A phenylalanine on a helix, next to a histidine and amid charged side chains, marks the binding site on this target, a transcriptional regulator from Paenibacillaceae. The binder is a helical miniprotein of 88 residues.

Target, possibly one domain of the full protein: MTDKEILLRIGARLRDLRKEKGLTQEALGEKGGFHFSYIGQIERGEKNVALLNLAKIAEALEVDISQLFTYTSVGSNEESEADLQEIMHMLEQQNPQQIAMAKNVLKAIFNNK

Starting binder: SISLKDAKEILEKAMKVIEKVPNKKRLLRKARFLLKNAELIVKVPKLRELIAYLGEIVEENIEDPKEDDIEDALDNLEAYVKKVKAAQ

Modelled complex:
Amino acid sequence: MTDKEILLRIGARLRDLRKEKGLTQEALGEKGGFHFSYIGQIERGEKNVALLNLAKIAEALEVDISQLFTYTSVGSNEESEADLQEIMHMLEQQNPQQIAMAKNVLKAIFNNK
Amino acid sequence: SISLKDAKEILEKAMKVIEKVPNKKRLLRKARFLLKNAELIVKVPKLRELIAYLGEIVEENIEDPKEDDIEDALDNLEAYVKKVKAAQ
């Protein structure tokens, strides 16, 4: 994946997250301490954005910084991603012993080969 | 001096022109011309800045239009106009 592709995918994800939060580029810029044109440049993949600036933008969006990288993941498809998110949500509600049991069950299922 | 209402009307006409036209390239050039004129006569600094930004985005999109880029610039401007109008 080229440098330009990375920037385009981060920018596209930022745009989608911003729109999900109901924010304009101008409103997000105000929250994060950036001019709206800078937000626009990032979203169009025109800026090699510094990691610490991405962190400020993620904070302004009230999301984990990792959410800005979801379009850079290789090989994910929408059906598998939805199933994985559901599984993660179920496990997040469980204590460590229950998570360890789930891991052992999955090992039994997949290690039969 | 042009009022915020007049600037809003010019921009709404430009938005409708951009959105619905079979010859997008020619109409994007017309929208650019209208936005440059609106920028020159609008006195409110923030509004002028947002109009200038929309004009730049339209300019960059004449040859290969990207609707999301144009729409984002329009949304910035529209939200500001609504905010100022609500404060009056």

No affinity measurement backs what follows; structures and outcomes alike are predictions. Each variant is made from, and compared with, the best design so far, called the template.

What does D75T, in the binder's fourth helix, do?

Result: Computed binding goes down sharply. Asp75 only grazes target Thr24, yet with threonine the binder has no reliable placement. So light a contact does not explain the loss, though threonine's branched side chain may suit the helix poorly. The starting design remains the template.

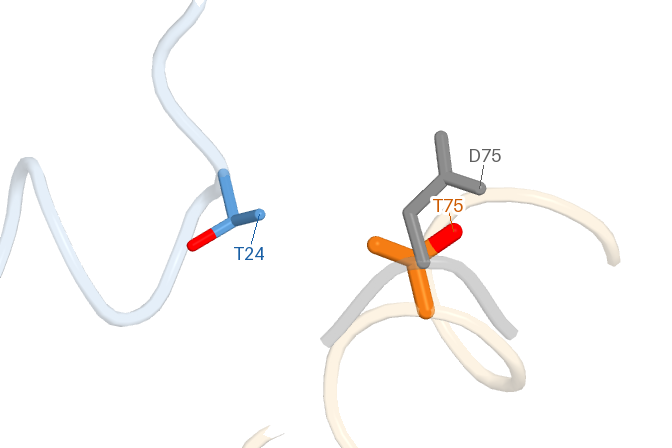
D75T beside target Thr24, with the old side chain gray, the new one orange and target residues blue. Here and below, any dashes link polar atoms that lie close in one sampled model; the text counts only contacts that most of the models share.

How does E49L, in the third helix, fare?

Result: It is predicted to diminish binding greatly. Glu49 hydrogen-bonds to target His35 and rests against both His35 and Phe36. Leucine cannot form that bond, which may be why its complex is uncertain.

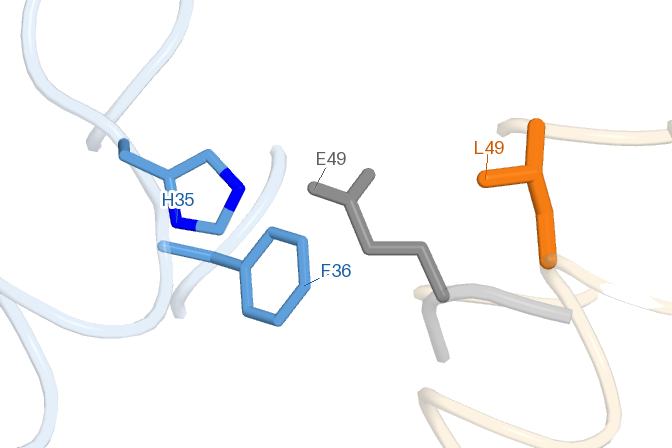
E49L overlaid on the template's pose, with target His35 and Phe36.

What follows from reversing a third-helix charge with K46E?

Result: Computed binding drops steeply. Binder Lys46 lies against target Glu26 and forms a salt bridge with it. Glutamate probably turns that attraction into repulsion, and no dependable pose emerges.

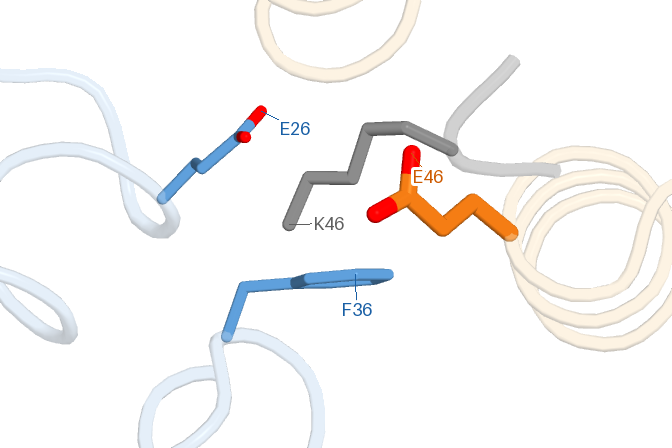
K46E with target Glu26 and Phe36.

What if E49Q replaces the acid with its amide?

Result: Computed binding goes down. Glutamine has roughly the shape of Glu49 and can still hydrogen-bond, but the binder's position becomes doubtful. This suggests that the charge matters near target His35.

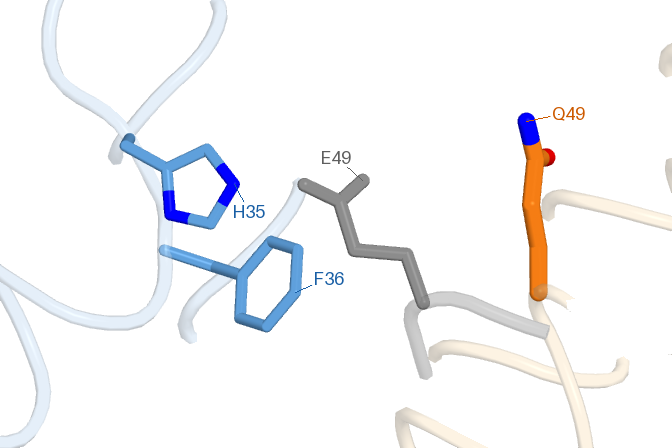
E49Q superimposed on the template's pose, beside target His35 and Phe36.

How does the smaller polar side chain of E49S compare?

Result: This variant is predicted to diminish binding, and its docking is unsettled. Serine's hydroxyl may lie too close to the backbone to reach target His35 as Glu49 does.

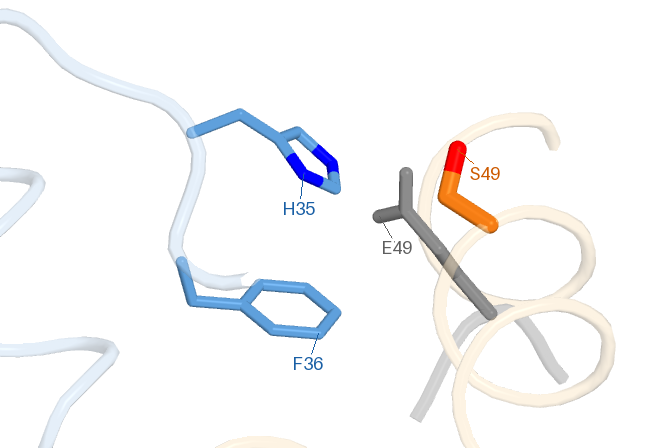
E49S near target His35 and Phe36.

What happens with E60K in the third helix plus A73I in the fourth?

Result: Computed binding goes far down. Binder Glu60 sits near the like charge of target Glu46, while Ala73 just brushes target Gln25. Lysine could relieve repulsion and isoleucine could crowd its surroundings, but without a trustworthy structure or separate variants, neither can be blamed.

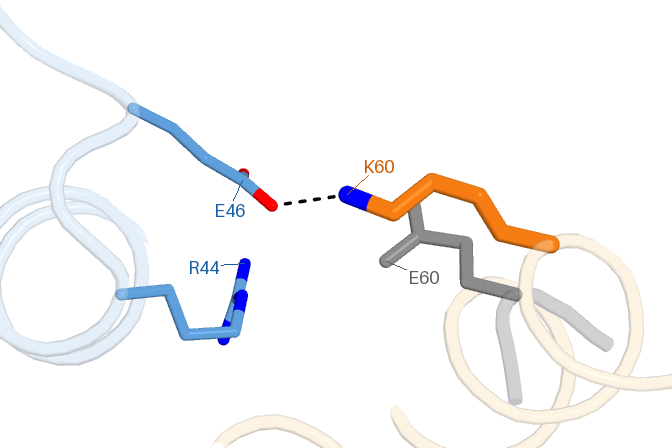
E60K with target Arg44 and Glu46.

What does trimming a side chain with K46A do?

Result: A large loss of binding is predicted, with no clear bound arrangement. Alanine gives up the salt bridge to target Glu26 without adding a repelling charge. Read alongside K46E, this suggests that the lysine itself contributes.

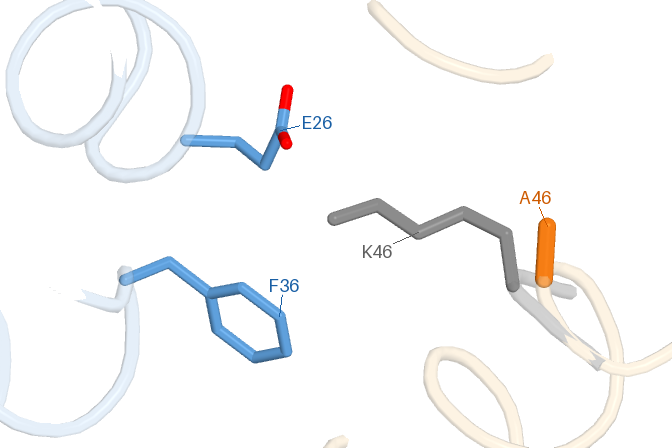
K46A laid onto the template's pose, with target Glu26 and Phe36.

How does added bulk from A79L, in the fourth helix, play out?

Result: Computed binding falls heavily. Ala79 makes only glancing contact with target Thr24, and the leucine variant cannot be placed with confidence. Space may be limited at this edge.

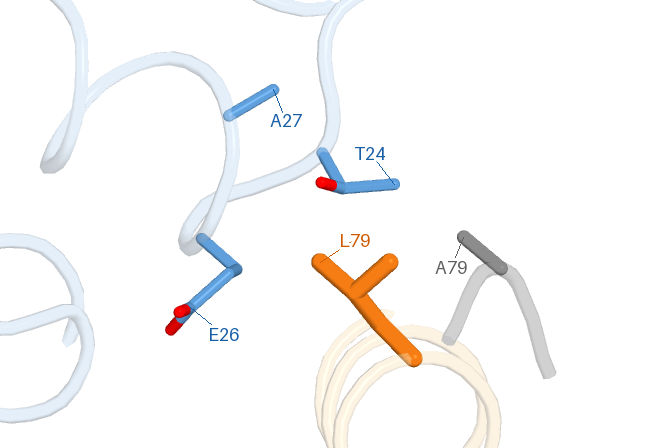
A79L beside target Thr24, Glu26 and Ala27.

What comes of lengthening a fourth-helix acid with D72E?

Result: The substitution is predicted to diminish binding severely. Asp72 forms salt bridges with target Arg15, Arg18 and Lys19, touches Gln25 and lies near the acidic Glu43. Glutamate keeps the charge but leaves the pose unresolved, so its extra methylene may misplace the carboxylate within this cluster.

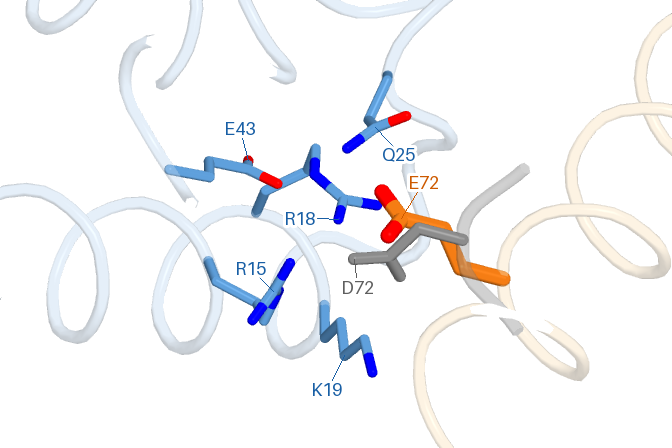
D72E overlaid on the template's pose, among target Arg15, Arg18, Lys19, Gln25 and Glu43.

What if E49L is paired with E71I in the fourth helix?

Result: Computed binding goes down. The pair removes the hydrogen bond to target His35 and an acid that skims target Lys19, and the complex is poorly defined. The contacts do not explain why the loss is milder than with E49L alone.

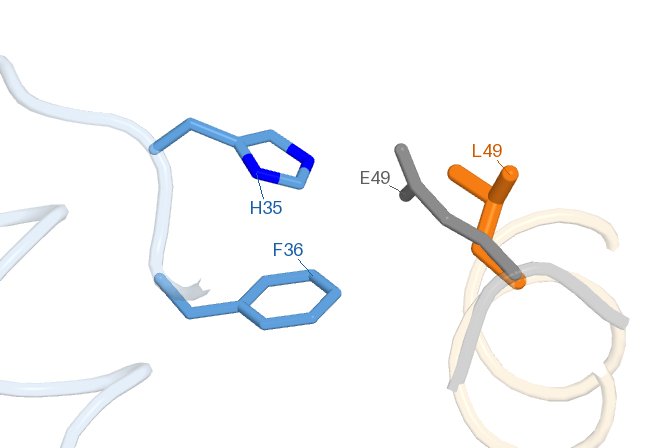
E49L from this pair, set on the template's pose by target His35 and Phe36.

How do neighboring aromatics, E49F and L50W, fare in the third helix?

Result: Together they are predicted to diminish binding strongly. Glu49 and Leu50 both lean on target Phe36, but the rings yield no convincing fit. Crowding, the lost bond to target His35, or both could be responsible.

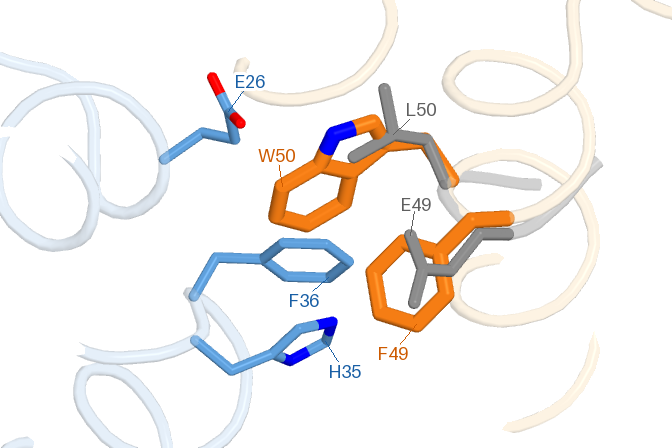
E49F and L50W on the template's pose, with target Glu26, His35 and Phe36.

What does Y53L, a turn further along that helix, do?

Result: Computed binding goes up sharply. Tyr53 lies against target Phe36 and Ser37 and hydrogen-bonds to Arg44, whereas Leu53 keeps only the Phe36 contact. Around it, binder Lys46 now meets target Phe36, binder Leu50 reaches target Glu26, and binder Ile57 settles against target Arg44. Binder Lys46 and Asn76 lose their packing against Glu26 but keep their polar links to it. The smaller side chain may let the whole helix seat better, outweighing a lost hydrogen bond. This variant becomes the template.

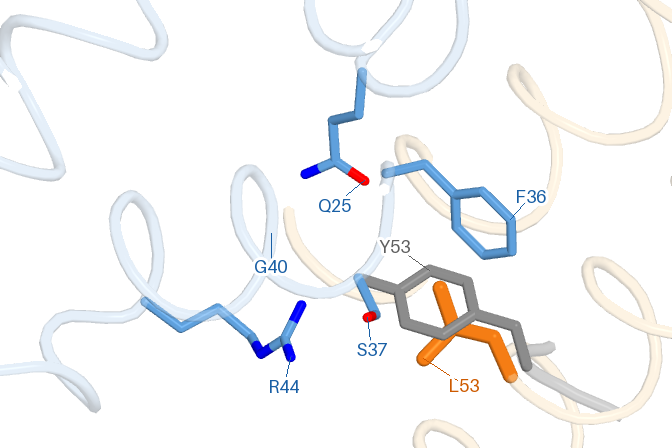
Y53L with target Gln25, Phe36, Ser37, Gly40 and Arg44.

With Leu53 in place, what do the fourth-helix substitutions D69E and A79H bring?

Result: Computed binding goes down a long way. Asp69 forms a salt bridge with target Arg15 and touches Arg44, while Ala79 scarcely meets target Thr24. Both replacements are larger, and either might cause the uncertain docking that follows.

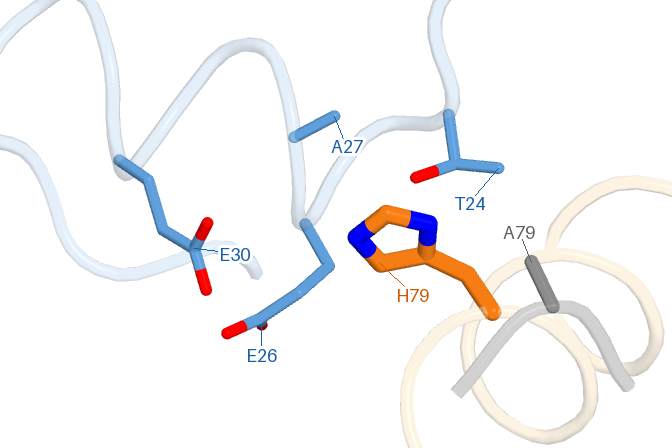
A79H near target Thr24, Glu26, Ala27 and Glu30.

What is the effect of K36E in the binder's second helix?

Result: Computed binding is essentially unchanged. Neither lysine nor glutamate here keeps a steady contact with the target, which probably explains the tolerance. The substitution is not carried forward.

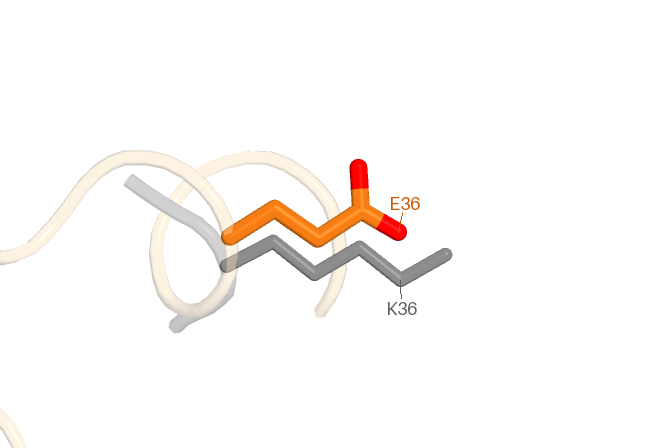
K36E, with no target residue close enough to draw.

How does E49L combine with I57M, also in the third helix?

Result: The pair is predicted to diminish binding greatly, and the binder's placement is unclear. Leucine cannot replace Glu49's bond to target His35, and methionine alters the side chain resting on target Arg44. The earlier E49L result makes it a suspect, but I57M is not tested alone.

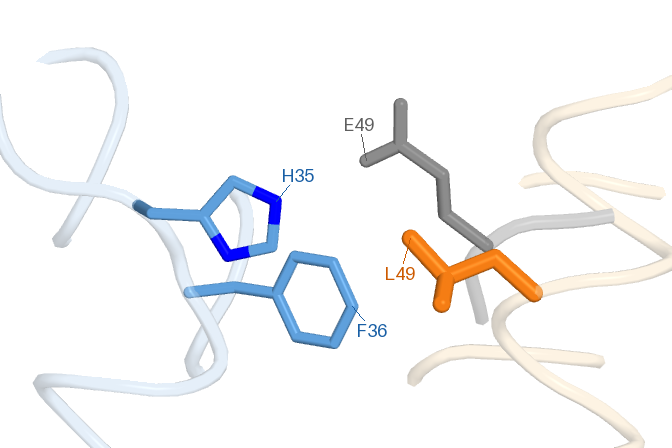
E49L beside target His35 and Phe36.

What about I57A by itself?

Result: Computed binding goes down steeply. Ile57 lies against target Arg44, and the alanine variant finds no reliable pose. A methyl group probably offers too little surface for the arginine or for neighboring binder residues.

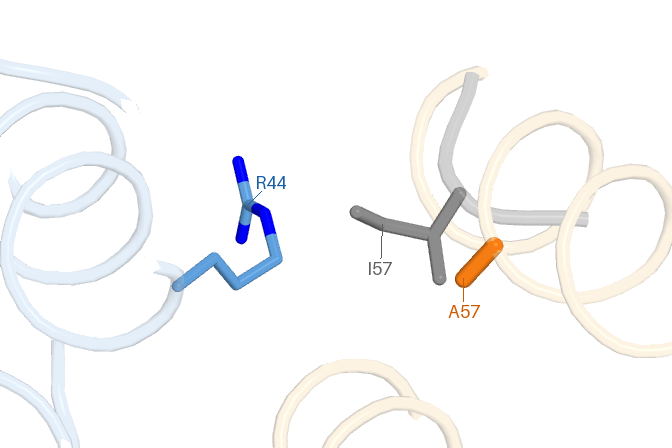
I57A with target Arg44.

What do L50M and E60K do together in the third helix?

Result: They are predicted to boost binding. Met50 keeps leucine's contacts with target Glu26 and Phe36, and Lys60 replaces a like-charge approach to target Glu46 with a salt bridge. Binder Leu53 gains contact with target Ser37 and binder Glu71 pairs with target Lys19, while Ile57 leaves target Arg44. The new charge pairing is a plausible cause, but neither substitution is isolated, and E60K fares badly alongside A73I on the earlier template. Both are carried forward.

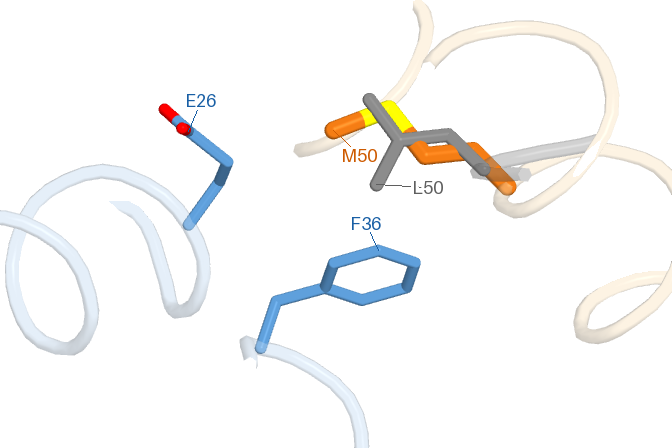
L50M with target Glu26 and Phe36.

The best design combines L50M, Y53L and E60K, and its computed binding is far above that of the start, with a confidently modelled interface.

Final binder: SISLKDAKEILEKAMKVIEKVPNKKRLLRKARFLLKNAELIVKVPKLREMIALLGEIVEKNIEDPKEDDIEDALDNLEAYVKKVKAAQ

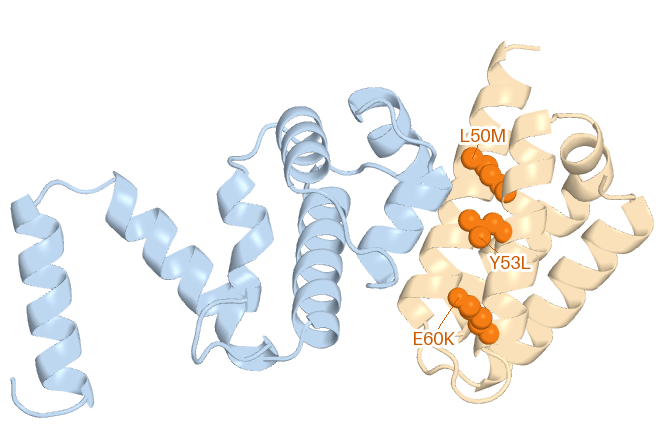
The final complex, with the target pale blue, the binder pale orange and the L50M, Y53L and E60K side chains as orange spheres.

The predictions favor a binder whose third helix surrounds target Phe36 with nonaromatic side chains, notably leucine at 53 and methionine or leucine at 50. Polar partners flank this patch: binder Lys46 for target Glu26, Glu49 for target His35 and, in company with Met50, Lys60 for target Glu46.

On the fourth helix, they favor acids facing the target's Arg15, Arg18 and Lys19. The short Asp72 is central, supported by binder Asp68, Asp69 and Glu71. In the final model, binder Asn76 hydrogen-bonds to target Gln25 and the backbone there and at Glu26, Tyr80 rests on target Glu26, and Lys83 pairs with target Glu30, although no variant tests these positions.

The predictions argue against replacing binder Lys46 or Glu49, lengthening Asp72, cutting Ile57 to alanine, placing threonine at 75 or adding bulk at 79.